The site on this target, a dehydrogenase (DH) domain-containing protein from Actinomadura rubrisoli, posed a mixed chemical problem. A helix displayed tyrosines, a proline and a leucine, bordered by histidines and charged residues, so a binder had to cover nonpolar surface without stranding polar groups. Every structure and binding outcome described here was computed rather than measured.

Target sequence: MGKGNEAGEAGMSERFDGSEHPHAYPLLYALGNALDRRGFTTSVGARAVTVARRGDVSLRTQTITCKPRPIDGDRLWFFDALGEPIAQADHVIDAAVIIAADLAPRDVATGGEL

Starting binder, a 77-residue helical miniprotein: SNLKDEKFFKELGETPEELVEPGLNIAENLKGQGMSEKELIKMMAGFVKELAKHIKDKEYVKELAKDAEKRLKKRLN

Backbone model:
Amino acid sequence: MGKGNEAGEAGMSERFDGSEHPHAYPLLYALGNALDRRGFTTSVGARAVTVARRGDVSLRTQTITCKPRPIDGDRLWFFDALGEPIAQADHVIDAAVIIAADLAPRDVATGGEL
Amino acid sequence: SNLKDEKFFKELGETPEELVEPGLNIAENLKGQGMSEKELIKMMAGFVKELAKHIKDKEYVKELAKDAEKRLKKRLN
């Protein structure tokens, strides 16, 4: 995968991409699948996946998008709702682990705050 | 044809057949990251089932799923 990333090639922004997601949907599906197996409810759409931990009364959610990252040769990355990079999209399992940790239940006052 | 079905694939800019190839590339990459062949077959079948929610012709869905599974097994071999 990723064999088509010719330097600066705009092929990844073909028809799909008009909106930054030229083949992003299958990656978003794979991420949602990995998160679903880890106890999250996911809703996979054409351009984003929305994630929440099952049974979490805080109702915290995360919205993940998938788009080329210019400083990384336009490789696809997953980004959080704030636009911060999470992981290269080829690393779906790593991304799922990071997202799951971010949405882990909060402990009392000493939870992993940061 | 169903207008809702057409809208979903139009939004993606690809047909169901065209979406299979990226899915296969992702599965092949995940095998290199240690996912088992059984898990990958299940994931790919689920991907086709997700697409199938937007496809009215169920015979076409069956053919798409058979094609995807055949191609996946060939890639994982």
């Amino acid at each position: 995968m990723g064999k088509g990333n010719e330097a600066g090639e705009a092929g990844m922004s073909e028809r799909f991409d008009g909106s930054e997601h030229p083949h992003a949907y299958p990656l978003l599906y794979a991420l949602g699948n990995a998160l679903d197996r880890r106890g999250f409810t996911t809703s996979v759409g054409a351009r984003a996946v929305t994630v929440a931990r099952r049974g979490d009364v805080s109702l915290r959610t995360q919205t993940i998008t998938c788009k080329p990252r210019p400083i990384d040769g336009d490789r696809l990355w997953f980004f959080d709702a704030l636009g911060e990079p999470i992981a290269q999209a080829d690393h779906v399992i790593d991304a799922a682990v990071i997202i799951a940790a971010d949405l882990a239940p909060r402990d009392v006052a000493t939870g992993g705050e940061l | 044809s169903n207008l809702k079905d057409e809208k979903f694939f139009k939004e993606l800019g690809e047909t169901p057949e065209e979406l299979v190839e990226p899915g296969l590339n992702i599965a092949e990459n995940l095998k290199g990251q240690g996912m088992s062949e059984k898990e990958l077959i299940k994931m790919m079948a689920g991907f086709v089932k997700e697409l199938a929610k937007h496809i009215k012709d169920k015979e076409y869905v069956k053919e798409l799923a058979k094609d995807a599974e055949k191609r996946l097994k060939k890639r994982l071999n």

All substitutions were in the binder. Each mutant was made from and compared with the running best, initially the starting design.

## Mutant 1: L12F and I26A

The binder's Leu12, in helix 1, packed against target Tyr25 and Ala46, and its Ile26, in helix 2, against target Pro26 and Leu27. Together, L12F and I26A greatly weakened predicted binding. No reliable pose emerged, and the effects of enlarging one side chain and shortening the other could not be separated.

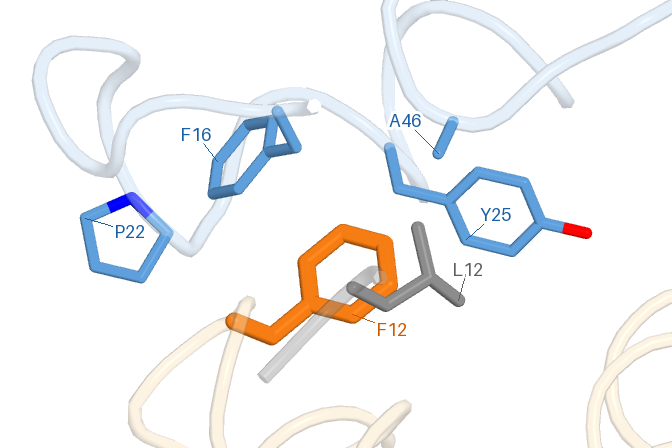
L12F near target Phe16, Pro22, Tyr25 and Ala46, with the old side chain gray, the new one orange and target residues blue. Dashes in these pictures mark polar contacts in a single prediction; a bond that most other predictions lack is treated as absent in the text.

## Mutant 2: L12F

Here only the binder's Leu12, against target Tyr25 and Ala46, was replaced. The L12F mutant was expected to bind less avidly than the running best. The ring kept both partners and reached target Pro22, but binder Glu11 and Leu19 lost packing contacts, suggesting that its bulk displaced neighbors.

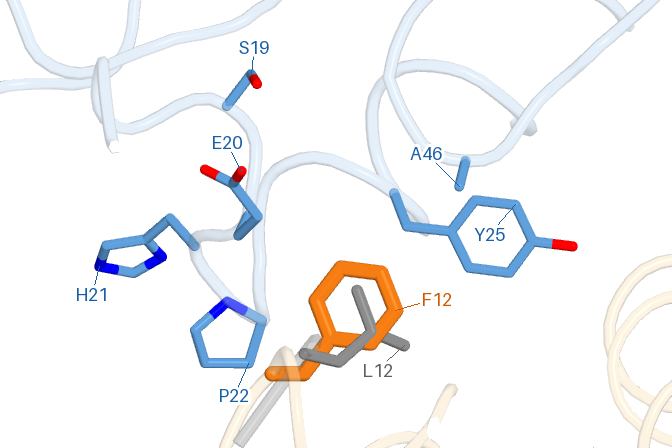
L12F near target Pro22, Tyr25 and Ala46, with the old binder laid onto the new pose.

## Mutant 3: E11F and F47L

Binder Glu11 touched target Ala46 and formed a salt bridge with Arg47. Binder Phe47, in helix 3, lay against target Tyr25, Pro26 and Tyr29. After E11F and F47L, the binder was predicted to bind far more loosely, with no credible pose. Losing either the charge pair or the central ring could have contributed.

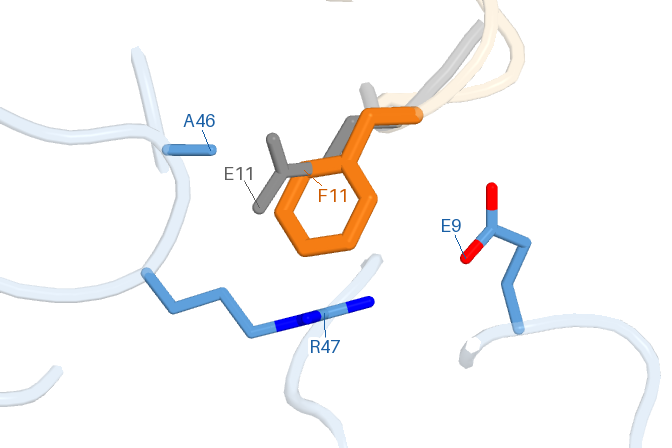
E11F near target Glu9, Ala46 and Arg47.

## Mutant 4: Q33M and F47L

Binder Gln33, in helix 2, hydrogen-bonded to the backbone of target Asp90, while Phe47 covered the target helix. Introducing Q33M and F47L sharply lowered predicted binding and left the pose uncertain. Suspicion fell on F47L, shared with the previous mutant, although it was never tested alone.

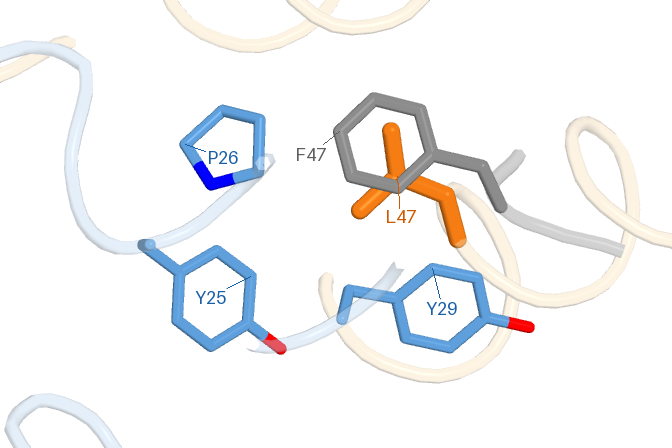
F47L near target Tyr25, Pro26 and Tyr29.

## Mutant 5: E14I and Q33D

The binder's loop residue Glu14 hydrogen-bonded to target His23, and its Gln33 to target Asp90. The binder bearing E14I and Q33D was modelled as sticking much worse than the running best. No dependable pose was found, perhaps because two polar attachments were removed at once.

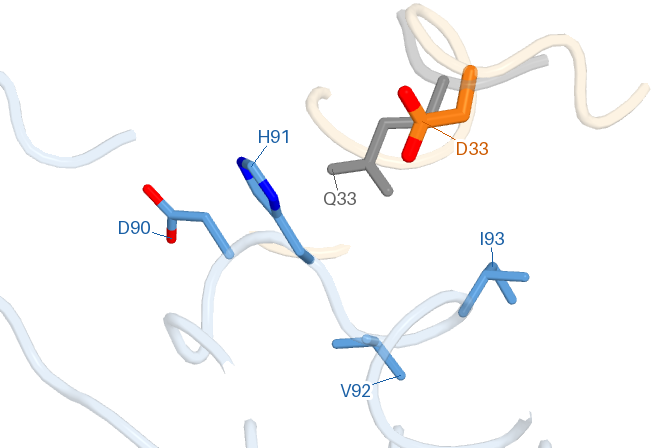
Q33D near target Asp90, His91, Val92 and Ile93, with the mutant laid onto the earlier pose.

## Mutant 6: N25E and E50N

Binder Asn25, in helix 2, had no steady partner, and Glu50, in helix 3, rested on target Tyr29. N25E and E50N greatly improved predicted binding. Glu25 hydrogen-bonded to target His23, while Asn50 kept Tyr29 and hydrogen-bonded to target Tyr25. Binder Ile26 also reached His23, and Met35 reached target Ile93. The new hydrogen bonds plausibly secured the pose, though neither substitution was isolated. Both were carried forward.

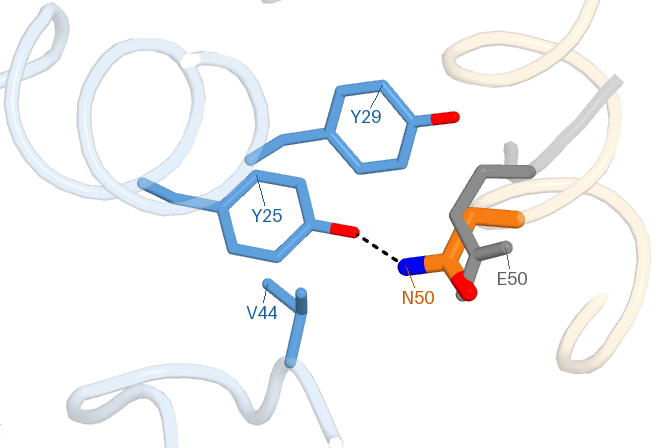
E50N near target Tyr25, Tyr29 and Val44.

## Mutant 7: E11Y and M35Y

Binder Glu11 now lay against target Ala46 and Arg47, with a backbone hydrogen bond to the latter, and the loop residue Met35 touched target Ile93. The mutant with E11Y and M35Y was expected to bind less avidly. Both tyrosines preserved these contacts, and Tyr35 added packing and a hydrogen bond with target Arg37. However, binder Met43 lost target Tyr29 and Ala30, so peripheral gains may have cost central packing.

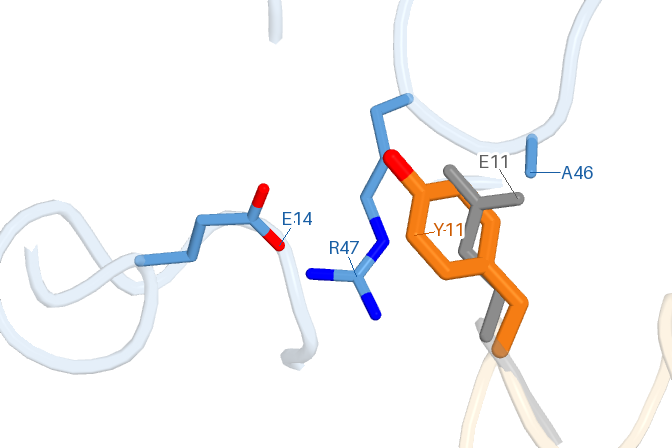
E11Y near target Glu14, Ala46 and Arg47.

## Mutant 8: L12A and L51H

Binder Leu12 and Leu51, the latter in helix 3, both touched target Tyr25. After L12A and L51H, predicted binding was far looser. His51 still met the ring, but Ala12 had no steady contact, and binder Phe9 took over from Phe8 against Tyr25. Thinning the nonpolar cover of this tyrosine apparently let helix 1 shift.

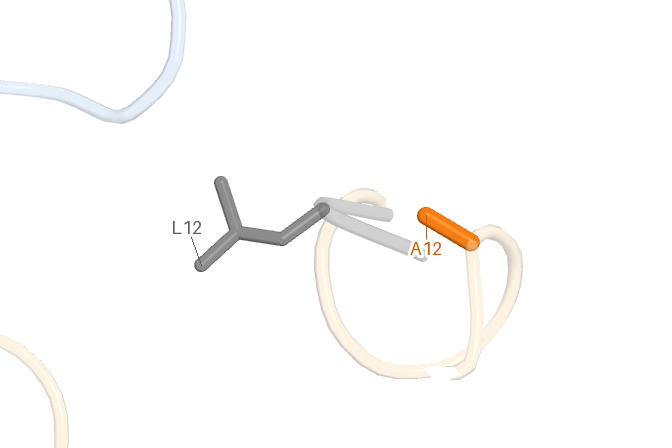
L12A, with the old binder laid onto the new pose and no target residue close enough to draw.

## Mutant 9: I26A

Binder Ile26 spanned target His23, Pro26 and Leu27. Introducing I26A alone markedly lowered computed binding. Alanine kept Pro26 and Leu27 but lost His23, and binder Met43 left target Tyr29. New contacts near target Asp90 and His91 did not compensate, probably because a methyl group could not fill the space left by isoleucine.

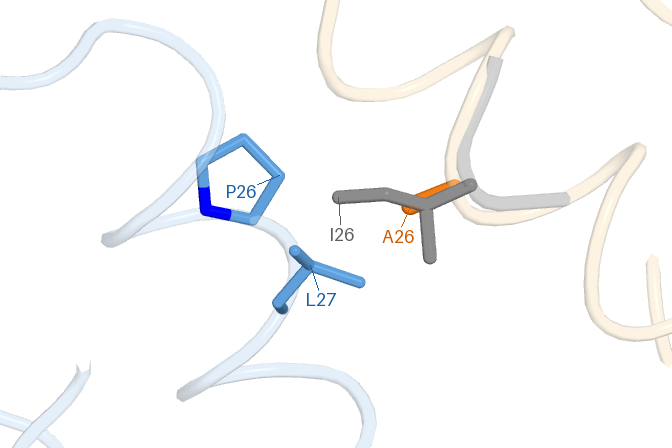
I26A near target Pro26 and Leu27, with the old binder laid onto the new pose.

## Mutant 10: E6D

Binder Glu6, in helix 1, had no steady target contact. The binder bearing E6D was predicted to stick about as well as the running best, which was retained. Aspartate kept the charge and likewise found no partner. Binder Met35 lost target Ile93, suggesting that this contact mattered little.

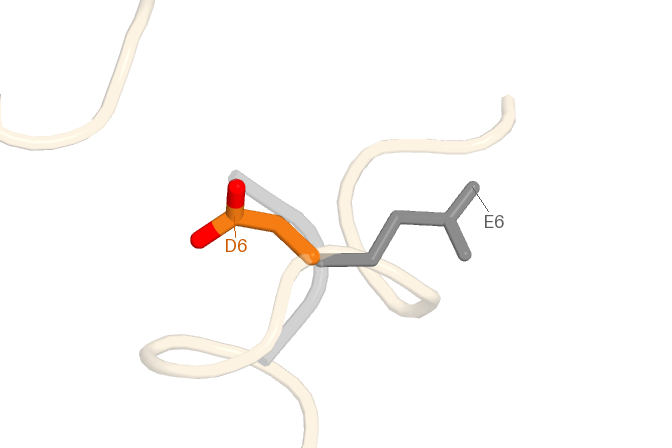
E6D, with the old binder laid onto the new pose and no target residue close enough to draw.

## Mutant 11: E11M and E25H

Binder Glu11 engaged target Ala46 and Arg47, and Glu25 hydrogen-bonded to target His23. E11M and E25H weakened predicted binding. Met11 kept only Ala46, His25 had no steady partner, and binder Ile26 lost His23. Either carboxylate might have mattered, since arginine and histidine can both donate hydrogen bonds to one.

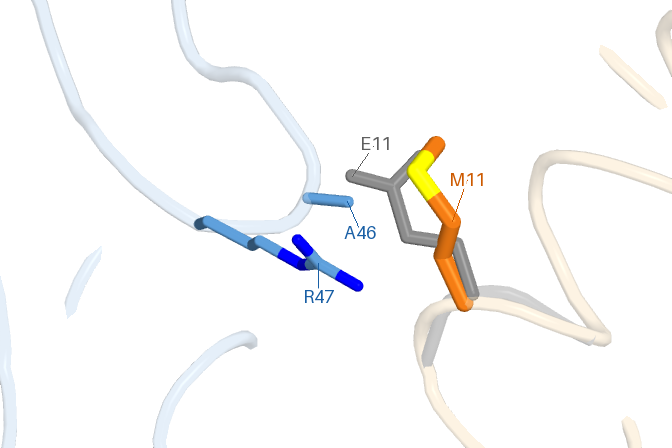
E11M near target Ala46 and Arg47, with the old binder laid onto the new pose.

## Mutant 12: L51M

Binder Leu51 packed against target Tyr25. The L51M mutant was expected to bind more avidly than the running best. Methionine kept that contact, and binder Leu19 joined it, although a few others lapsed, including the backbone hydrogen bond from binder Phe47 to target Tyr29. The flexible, unbranched side chain may have allowed closer packing around Tyr25. L51M was carried forward.

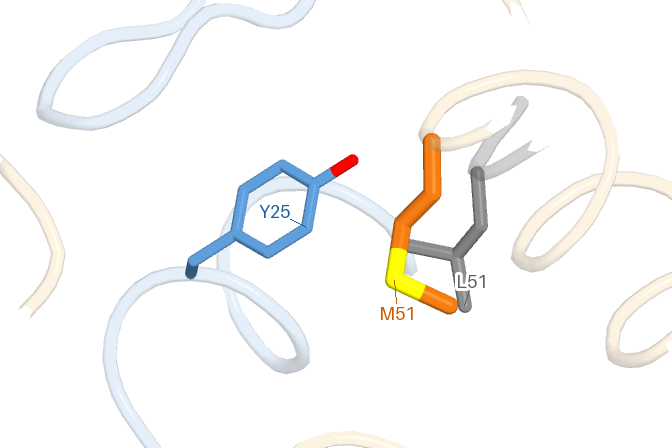
L51M beside target Tyr25.

## Mutant 13: F47M

Binder Phe47 touched target Tyr25, Pro26 and Tyr29. After F47M, the binder was predicted to bind much as before, and phenylalanine was retained. Met47 lost Tyr25 but kept the other two, while binder Asn50 gained a hydrogen bond to the backbone of target Val44. An aromatic ring thus seemed dispensable here, with methionine perhaps adapting where branched leucine might not.

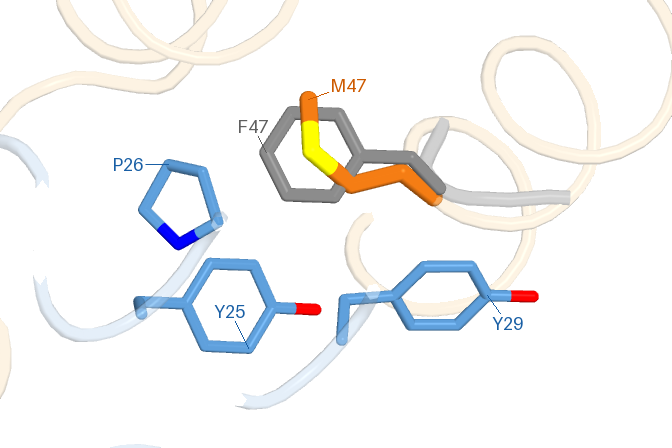
F47M near target Tyr25, Pro26 and Tyr29.

## Mutant 14: I26A

With Met51 in place, binder Ile26 still contacted target His23, Pro26 and Leu27. Introducing I26A lowered predicted binding, though less severely than before. Alanine reached only Pro26, again suggesting that this patch needed a larger side chain.

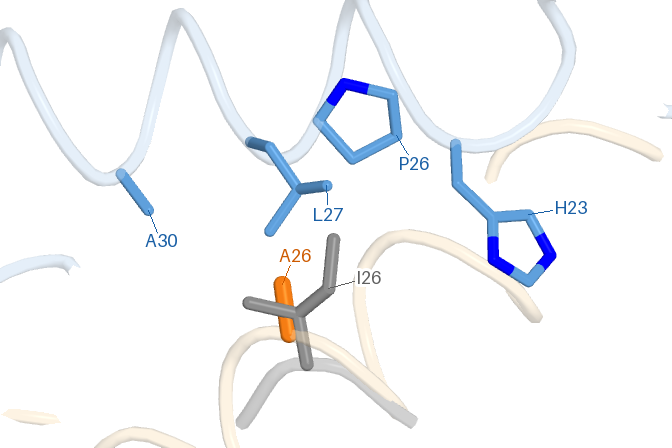
I26A near target His23, Pro26, Leu27 and Ala30.

## Mutant 15: F8Q and E39A

Binder Phe8, in helix 1, covered target Tyr25, Gly45 and Ala46, while Glu39, in helix 3, formed a salt bridge with target Arg37. The binder bearing F8Q and E39A was modelled as sticking far worse. Gln8 touched only target Arg47, Ala39 scarcely reached Arg37, and binder Phe9 moved onto Tyr25 as Leu19 left it. The lost ring and the lost charge were both plausible causes.

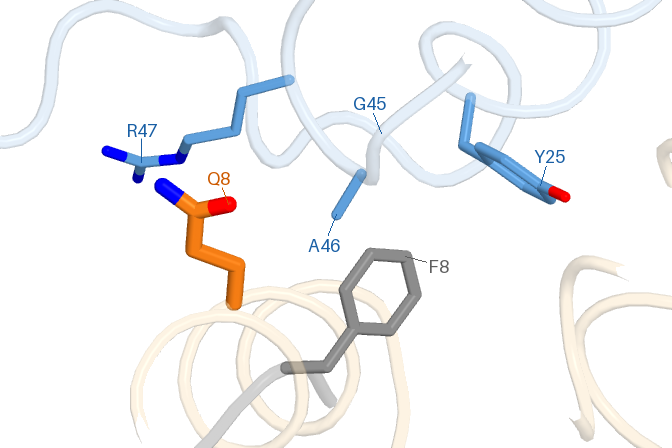
F8Q near target Tyr25, Gly45, Ala46 and Arg47.

## Mutant 16: E14I and N77Q

Binder Glu14 now rested on target Pro22, and the terminal Asn77 had no steady partner. E14I and N77Q had essentially no effect on predicted binding and were not kept. Ile14 touched target Pro22 and Gly18, and nearby backbone hydrogen bonds formed, while Gln77 remained unengaged. With binder Glu25 serving target His23, Glu14 may have become expendable.

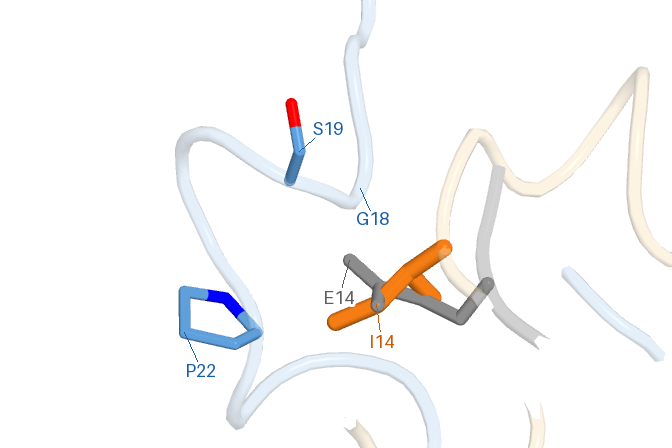
E14I near target Gly18, Ser19 and Pro22.

## Mutant 17: Q33D

Binder Gln33 hydrogen-bonded to the backbone of target Asp90. The Q33D mutant was expected to bind about as well as the running best, which stayed unchanged. Aspartate only grazed Asp90, implying that the bond was dispensable here. Mutant 5 had combined this substitution with E14I on a binder that lacked the later hydrogen bonds.

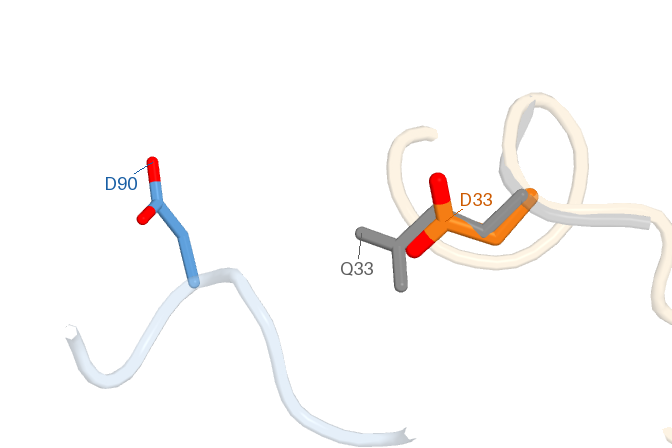
Q33D near target Asp90, with the old binder laid onto the new pose.

## Mutant 18: N29H and M43R

Binder Asn29, in helix 2, brushed target Asp90, and Met43, in helix 3, packed against target Tyr29, Ala30 and Asn33. After N29H and M43R, predicted binding was much looser. His29 gained a hydrogen bond to the Asp90 backbone, but Arg43 kept only Asn33 and approached target Arg37. Binder Leu30 and Gln33 also lost their partners. Charge repulsion and lost packing offered a likely, though unisolated, explanation.

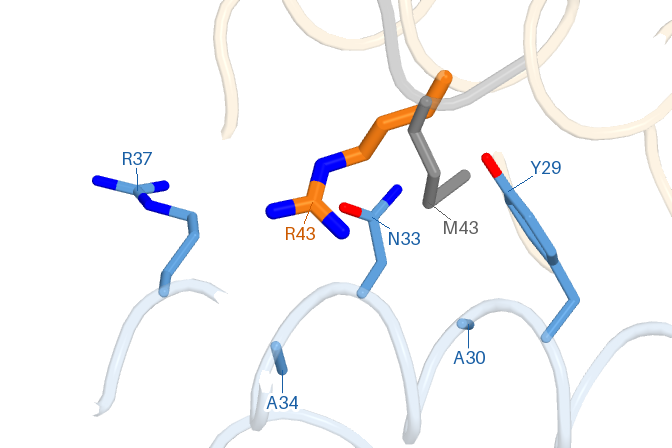
M43R near target Tyr29, Ala30, Asn33, Ala34 and Arg37.

## Mutant 19: L30F and N50R

Binder Leu30, in helix 2, touched target Val92, while Asn50 hydrogen-bonded to target Tyr25 and packed on Tyr29. Introducing L30F and N50R steeply lowered predicted binding and left no trustworthy pose. Either larger side chain could have crowded the interface.

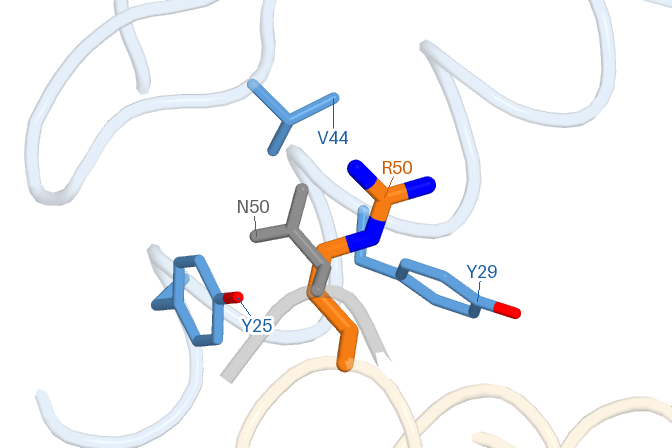
N50R near target Tyr25, Tyr29 and Val44.

## What the predictions favored

The best design was mutant 12, carrying N25E, E50N and L51M. It had a confidently modelled interface and was predicted to bind far better than the starting design.

Final binder: SNLKDEKFFKELGETPEELVEPGLEIAENLKGQGMSEKELIKMMAGFVKNMAKHIKDKEYVKELAKDAEKRLKKRLN

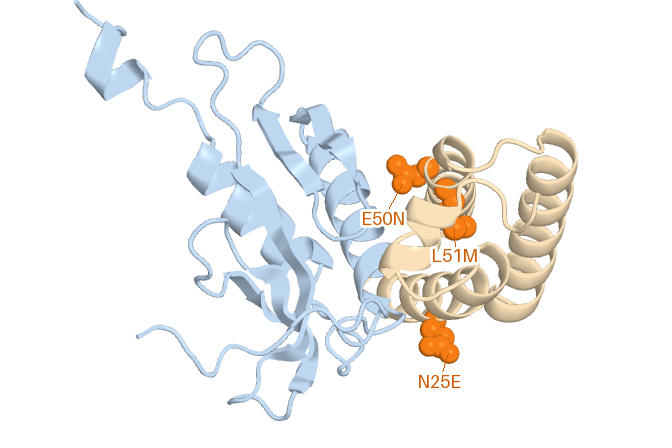
The final complex, with the target pale blue, the binder pale orange and side chains that differ from the start as orange spheres.

The predictions favored nonpolar cover along the target helix. Binder Phe8, Leu12, Leu19, Phe47 and Met51 surrounded target Tyr25, Ile26 covered target Pro26 and Leu27, and Met43 lay against target Tyr29 and Ala30. Leucine was preferred to phenylalanine at binder position 12, isoleucine to alanine at 26, and methionine to leucine at 51, while 47 accepted phenylalanine or methionine.

Around this core, the favored design placed binder Glu25 at target His23, Asn50 at target Tyr25, and Glu11 and Glu39 near the target's arginines, although these assignments rested on paired substitutions. Binder positions 6, 14, 33 and 77 tolerated the changes tried once Glu25 and Asn50 were present. The predictions argued against shortening the core side chains or making them polar, adding aromatic bulk at position 12, and bringing positive charge near target Arg37.